# A nanobody at the NTF2-like domain of a YchJ-like protein

A tryptophan, set on a helix where the binder's CDR1 and CDR3 loops converged, distinguished this site on a bacterial YchJ-like middle NTF2-like domain-containing protein.

Target sequence: MTESTQKINCPCNPKKLFSDCCEPYLTGKQKPSTPEALMRSRYTAYTLANIDYIQKTMRKKAAENYDPIGAAKWASSVKWLGLTVVEAPAPKNNSGTVTFFAQFFENNTRQEIVEKSLFEKIDGTWFYVGTCPGEKR

Starting nanobody (VHH): QVQLQESGGGLVQAGGSLRLSCTTSGFTSSIIFYSWFRQAPGEEREFVGRIRSGSGITRYADSVKGRFTISRDNAKNTFYLQMNSLKTEDTAVYYCAAFEAFSGTTYWGQGTQVTVSS

The two are predicted to dock like this:
Amino acid sequence: MTESTQKINCPCNPKKLFSDCCEPYLTGKQKPSTPEALMRSRYTAYTLANIDYIQKTMRKKAAENYDPIGAAKWASSVKWLGLTVVEAPAPKNNSGTVTFFAQFFENNTRQEIVEKSLFEKIDGTWFYVGTCPGEKR
Amino acid sequence: QVQLQESGGGLVQAGGSLRLSCTTSGFTSSIIFYSWFRQAPGEEREFVGRIRSGSGITRYADSVKGRFTISRDNAKNTFYLQMNSLKTEDTAVYYCAAFEAFSGTTYWGQGTQVTVSS
């Protein structure tokens, strides 16, 4: 007799229940099978200030420069408004990208961040490995 | 790749002023904080202040409030630490840093020495 009666929408997608979207990833019951699934779970982790999930889902250069104190302070200092995935092409072998923007209130001002995130599959598991630099033209 | 380089350190007498610069390159739209830290010999690195990209809102450690000012010049990809009314206890290696959202990553400069003599 174990039952959750709480049904909440996933922070990464208001059309899905958390339990059917990111919760299995955040609890470790499943591994994300695509770069997009991983990126969405990391966004959800940020909205919940789950800094341990952020840390354990990154590798290579990104992991070396990770700042958990800074990440926790930032994640808890804003009011999260939503996520839009702009582009998530099918991964090529062990590499993938996701382009997204996230919106939030910070100091009563609506803010937006746009990122193209880089992912690599290592031993059958996807990891965040970095971001693309800003476009200049 | 994000890179930061400090300049402007040196020797200055107590009560004097000094302006540090941090030149940046390779930045993404996800960089949200530009910060200064310092580390004296035998001490842990301590926060000095930061400026939020976009809004320009600043925050300072209590030990430097009213004496230090951070500003940014987006056209030059540079942010600054203006240090006034310097004290001998301000002697340290000063580091600039940038925090990237979603990666949770902080990028560091190499440091510049500031020495305040009495």

Numbering is sequential along each chain, with no antibody scheme. The tryptophan was the target's W74, and the binder's I32, F99, A101 and F102 all rested against it. Structures and changes in binding were computed, and none was measured in a laboratory. Each step made replacements in the parent, the best design so far, and only a variant that outranked it was carried forward.

## The CDR3 tip and its flanks

Following G26W/F102L, the complex was predicted to be less stable. In the parent, G26 had no steady partner, whereas F102 sat among the target's Y43, Y46, W74, W80, F100, A102 and I113. The variant could not be placed reliably. Leucine may have filled this aromatic pocket poorly, although the tryptophan added to CDR1 could also have contributed.

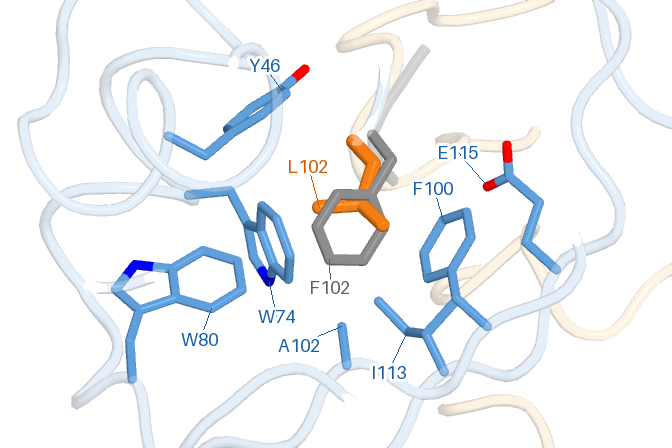
F102L, with the old side chain in gray, the new in orange, and target residues including Y46, W74 and W80 in blue. These views use one predicted model apiece and draw its polar contacts as dashes; the description keeps to bonds found in a majority of the models.

T28A/I32V/T106Y gave a worse predicted binder. The parent's T28 had touched target P133, and I32 had met target W74 and I113. Its T106 had paired backbones with target N65 and hydrogen-bonded to D67. Trimming CDR1 or putting a bulky ring beside that aspartate might each have cost something, but the new pose was too uncertain to tell.

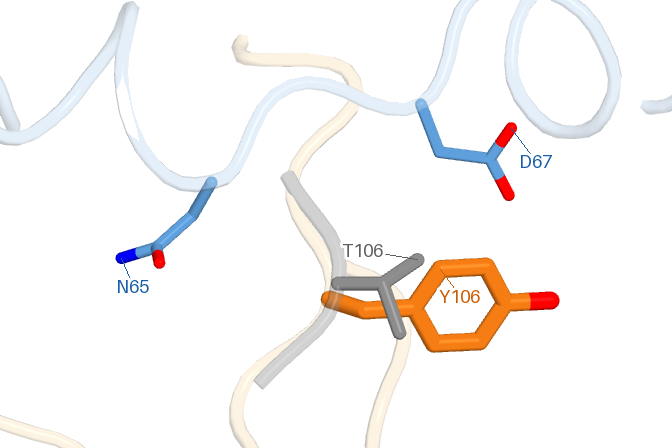
T106Y beside the target's N65 and D67.

Carrying T28N/S30D/S103T, the nanobody was expected to bind more weakly than the parent. T28 had lain against target P133, S30 had hydrogen-bonded to target E115, and S103 had leaned on target Y128. Aspartate at 30 would bring a negative charge toward that glutamate, though with no dependable structure and simultaneous changes, repulsion remained a conjecture.

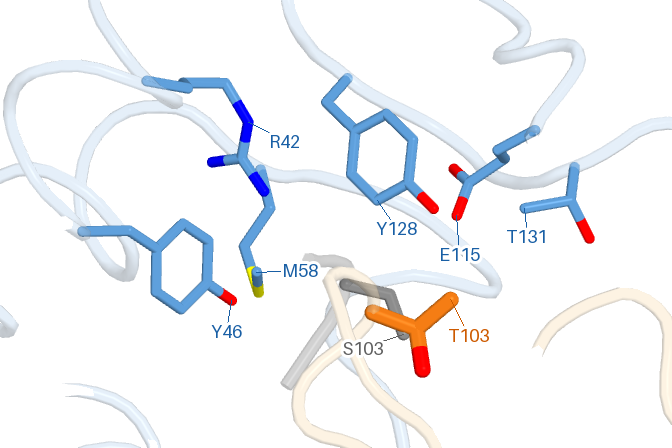
S103T among the target's R42, Y46, M58 and Y128.

F99L/T106N/Y107S was a likely setback for predicted binding. The binder's F99 had covered the target helix at G70, A71 and W74, while T106 held target N65 and D67, and Y107 grazed N65. No clear binding mode emerged. A flat ring suits a helix face of glycine and alanine, so its loss was one plausible cause.

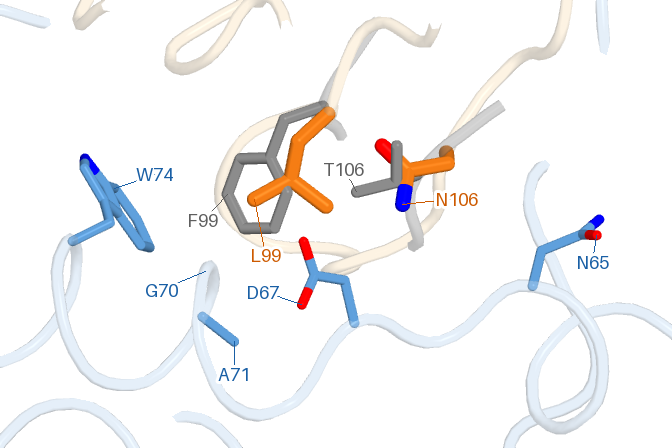
F99L and T106N with the target's N65, D67, G70, A71 and W74.

F102V alone seemed to hurt modelled binding. The variant's position on the target was again unresolved, but here the loss belonged to one residue. Short, branched valine presumably could not reach the aromatic walls that had enclosed phenylalanine, a reading consistent with the earlier leucine variant.

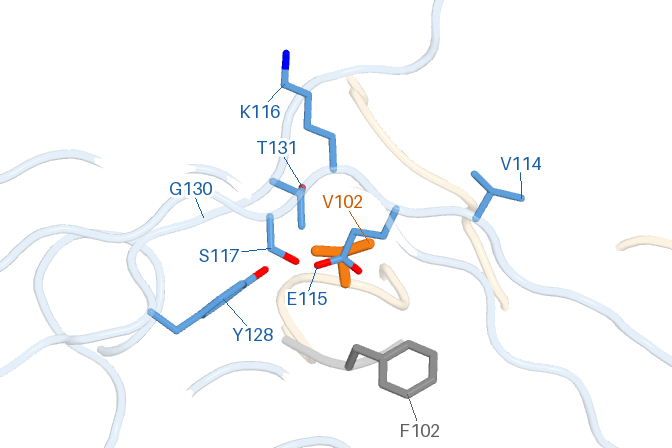
F102V, laid onto the parent's pose, with the target's E115, Y128 and T131.

## The target loop around N65

Following T105S, the complex was predicted to be far more stable, and the variant became the parent. Both residues lay against target N65, but serine also hydrogen-bonded to the backbone of target A62. Elsewhere, the binder's T28 left target P133. Serine keeps threonine's hydroxyl without its methyl group, which may have let CDR3 settle into a tight space.

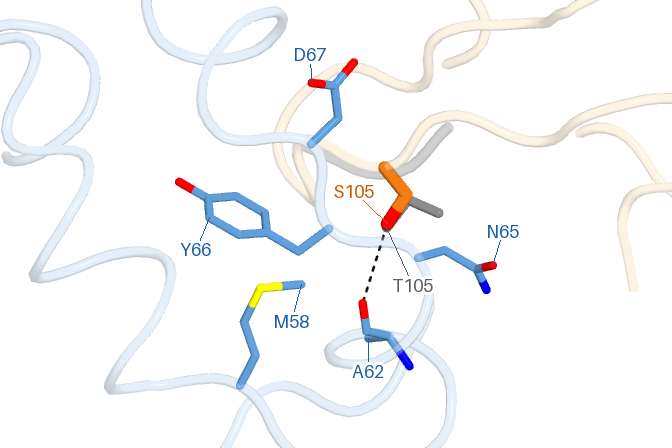
T105S beside the target's A62, N65 and Y66.

## The strands facing CDR2 and the helix facing CDR1

R52K made a worse binder in the prediction and was set aside. Arginine and lysine at this CDR2 position both lay against target E106 and formed a salt bridge with it. The binder's T28 lost a contact with target T131, but the local contacts did not explain the result.

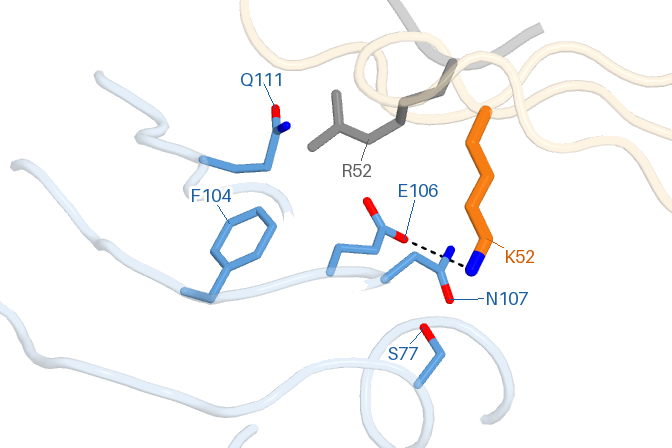
R52K near the target's F104, E106 and N107.

Carrying F33W/R52K/G54V, the nanobody was predicted to bind more strongly, and it became the parent. F33 had touched only target W74, whereas the larger W33 extended along the helix to G70 and K73 as well. V54 reached target Q111, where glycine had made no lasting contact, and K52 kept the salt bridge to target E106.

In exchange, the binder's T28, S29 and S30 lost their respective links to target T131, V114 and E115. Since R52K alone had been unfavorable, the gain probably came from the added packing of W33, V54 or both.

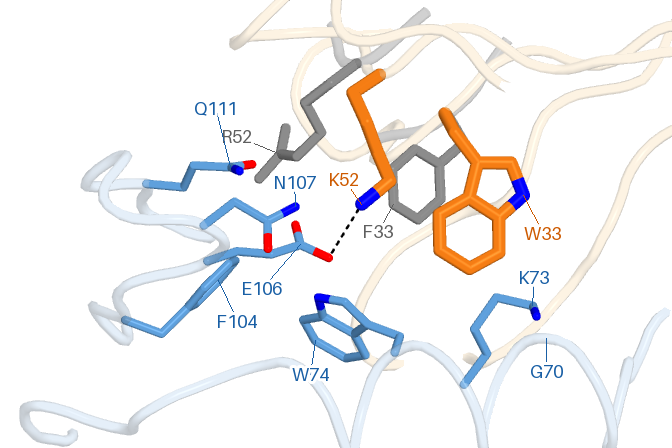
F33W and R52K with the target's G70, K73, W74 and E106.

## The hollow beside target Y46 and the adjoining helix

K52R/G104F/S105W was, by computation, a large setback. R52 retained the salt bridge to target E106. The binder's F104 exchanged glycine's backbone hydrogen bond to target Y46 for packing against Y46, I54, Y66, A71 and W74. W105 spread from target N65 to K61, A62 and Y66, bonding to the A62 backbone.

CDR1 gained contacts too, but the binder's F102 lost target Y43 and its Y107 lost target N65. Adjacent bulky rings may have strained CDR3 despite touching more surface.

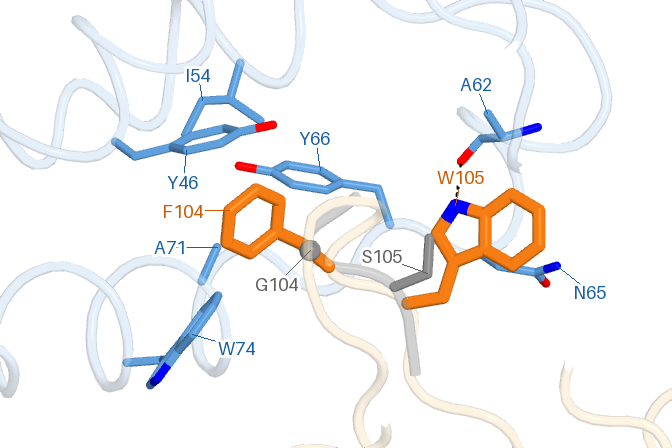
G104F and S105W among the target's Y46, I54, N65, Y66 and W74.

W33Y appeared to hurt predicted binding severely. Tryptophan had spanned target G70, K73 and W74, while tyrosine only brushed G70, and the binder's A101 parted from target I113. This single replacement suggested that the broad indole covered the helix in a way that a smaller ring could not.

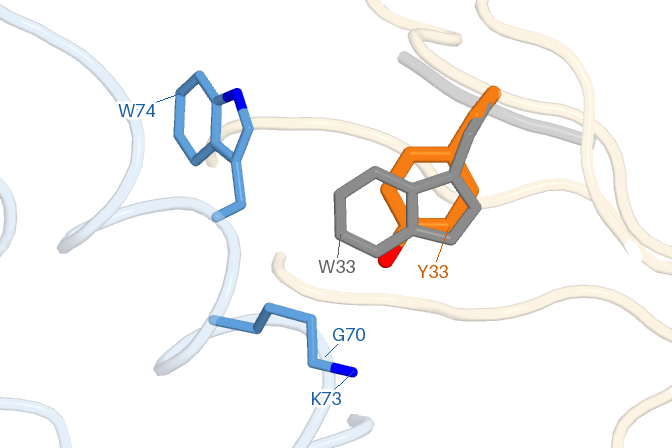
W33Y facing the target's G70, K73 and W74.

Following E100Q/G104M, the modelled complex was less stable. Binder residue 100 only skimmed target T131 in either form. M104 lay against target Y46, Y66, A71 and W74 but gave up the backbone hydrogen bond to Y46, while the binder's T28 gained contacts along target T131 to P133. Ordering a flexible methionine may have cost more than it returned, though removing the glutamate's charge could also have mattered.

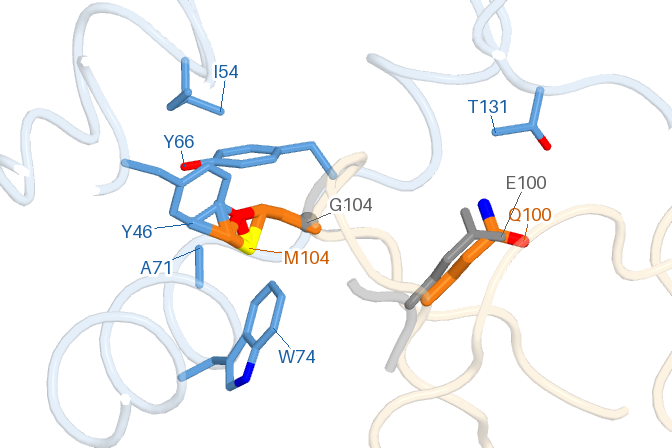
G104M and E100Q with the target's Y46, Y66, W74 and T131.

S30N/G104P yielded a better predicted binder, which became the parent. S30 had been only loosely engaged, whereas N30 rested on target I113 and hydrogen-bonded to E115. P104 lost the hydrogen bond to target Y46 but nestled against Y46, I54, Y66 and A71, keeping the backbone pairing with target D67.

The binder's F99 gained target D67, while its F102 and S103 eased away from target Y43 and Y128. Compact proline may have filled the hollow while stiffening the loop, but its share could not be separated from the asparagine's.

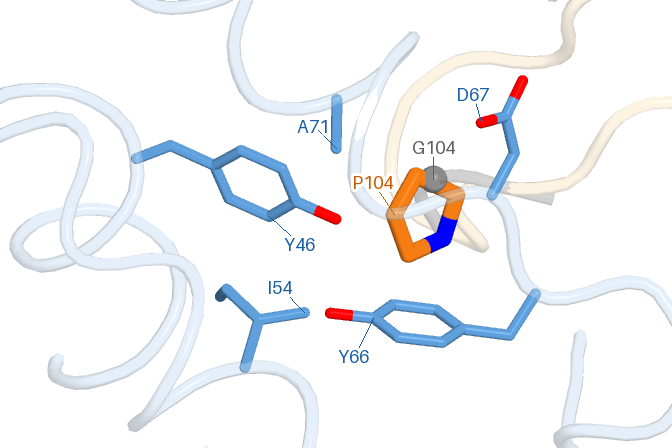
G104P among the target's Y46, I54, Y66, D67 and A71.

Carrying W33Y/K52R/P104G, the design was expected to be a weaker binder than the parent. Y33 again surrendered most of the helix contact, and R52 kept the salt bridge. G104 recovered its hydrogen bond to target Y46 but vacated the hollow, and the binder's F102 traded target W74 for M39 and R42. Tyrosine, already costly by itself, could have accounted for the decline, so the step did not establish proline's value.

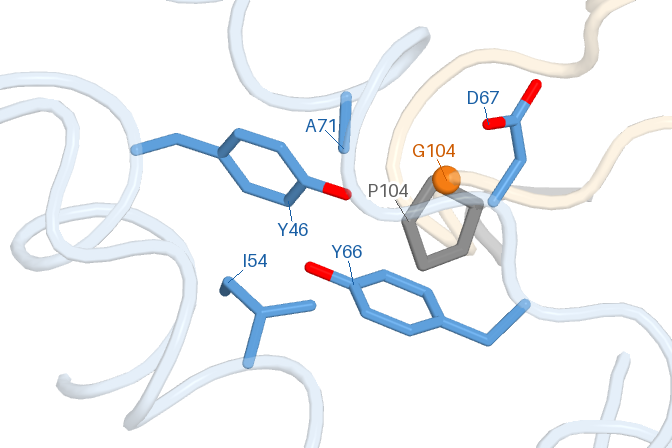
P104G beside the target's Y46, I54 and Y66.

## Along CDR3 and the edges of the site

K52R/S105T was likely a major setback for computed affinity. The immediate contacts hardly changed: binder residue 52 still paired with target E106, and residue 105 still met target N65. However, the binder's F99, A101 and Y107 lost target D67, I113 and N65, respectively. Earlier single replacements had favored arginine at 52 and serine at 105, which pointed to threonine's methyl group nudging CDR3 out of place.

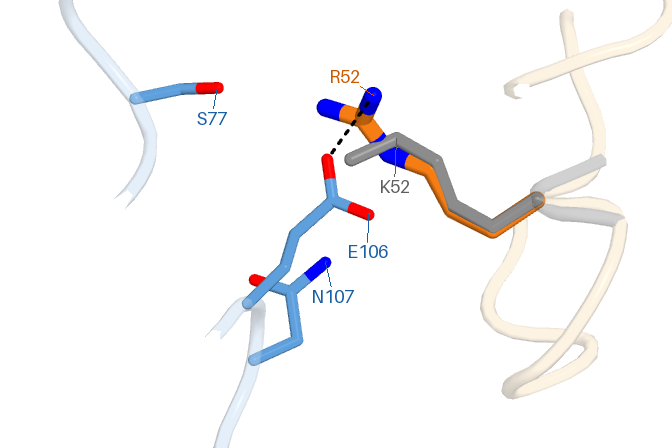
K52R near the target's S77, E106 and N107.

F99P/P104W seemed to damage predicted binding badly. The parent's F99 had covered target D67, G70, A71 and W74, with P104 in the neighboring hollow. No trustworthy arrangement was obtained for the variant. Proline at 99 would remove an aromatic face and constrain the backbone, while tryptophan at 104 might overfill the space, and either could have been responsible.

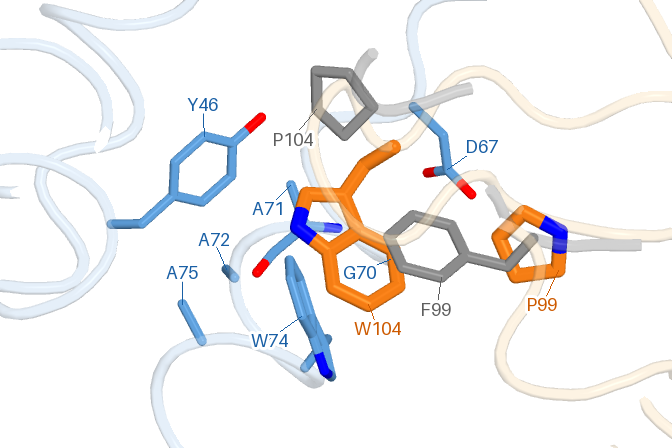
P104W and F99P, laid onto the parent's pose, with the target's Y46, D67, A71 and W74.

Following F27M/S105T, the complex was computed to be much less stable. F27 had rested on target P133, but methionine found no steady partner. T105 still touched target N65, yet the binder's A101 and Y107 again lost target I113 and N65. New contacts from its F102 and S103 to target Y43, R42 and Y128 did not compensate. The recurring pattern implicated threonine, without clearing methionine.

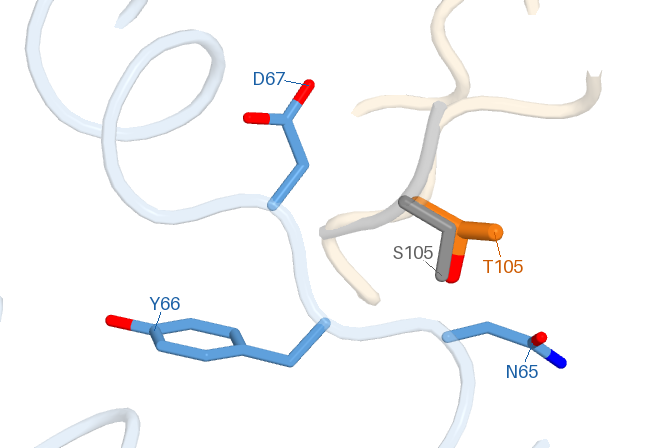
S105T beside the target's N65, Y66 and D67.

F27H/P104L produced a far worse binder in the prediction. H27 left target P133 and only grazed G134. L104 kept proline's contacts and added target W74, which the binder's F102 then no longer touched. Gains at the binder's N30, R50 and S105 were not enough. Leucine may have crowded the phenylalanine, or the lost ring packing in CDR1 may have been decisive.

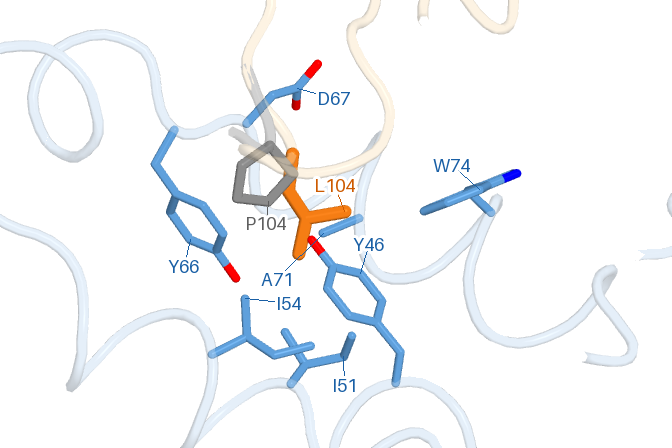
P104L among the target's Y46, I54, Y66, A71 and W74.

Carrying S103V/T106L, the nanobody was predicted to bind far more weakly than the parent. S103 had lightly touched target R42, Y46, M58 and Y128, and T106 had hydrogen-bonded to target N65 and D67. Both replacements put a larger hydrocarbon where a hydroxyl had faced partly polar surroundings. That mismatch was a reasonable inference, but the pose was too doubtful to confirm it.

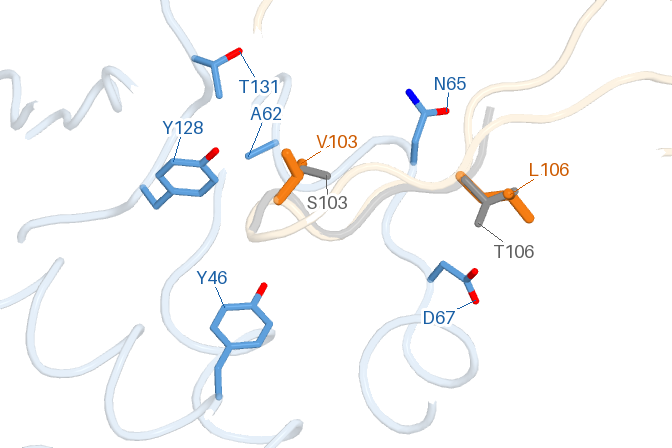
S103V and T106L with the target's Y46, N65, D67 and Y128.

## The interface as a whole

The best design of the series was the parent established by S30N/G104P. It differed from the start by S30N/F33W/R52K/G54V/G104P/T105S and ranked far above it in predicted binding, with a confidently modelled interface.

Final sequence: QVQLQESGGGLVQAGGSLRLSCTTSGFTSNIIWYSWFRQAPGEEREFVGRIKSVSGITRYADSVKGRFTISRDNAKNTFYLQMNSLKTEDTAVYYCAAFEAFSPSTYWGQGTQVTVSS

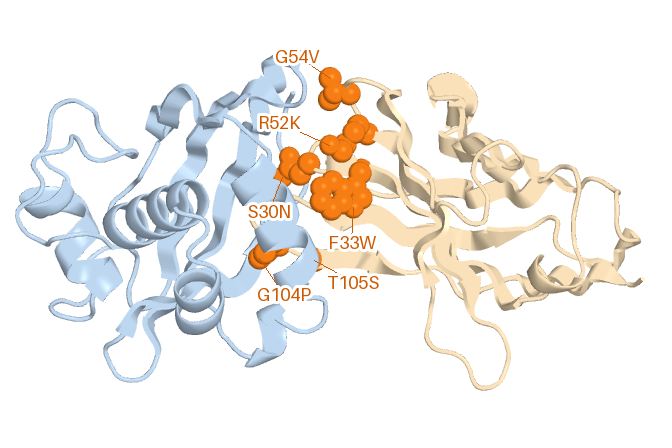
The whole final complex, with the target in pale blue, the binder in pale orange, and side chains that differ from the start as orange spheres.

The predictions favored a binder that gathered aromatic rings around target W74: phenylalanine at 102 in the pocket, tryptophan at 33 along the helix, and phenylalanine at 99 over target G70 and A71. They also strongly favored a small serine at 105 against target N65. Single replacements supported the choices at 33, 102 and 105, and preferred arginine to lysine at 52 opposite target E106, even though the best design carried lysine.

On the weaker evidence of combined replacements, the predictions favored a binder with compact proline at 104, small hydroxyl side chains at 103 and 106, and phenylalanine at 27. Asparagine at 30 suited target E115, and valine at 54 reached target Q111. They disfavored smaller aliphatic residues at 102, tyrosine at 33, threonine at 105 and, more tentatively, bulky side chains at 104 to 106, even where these touched more of the target.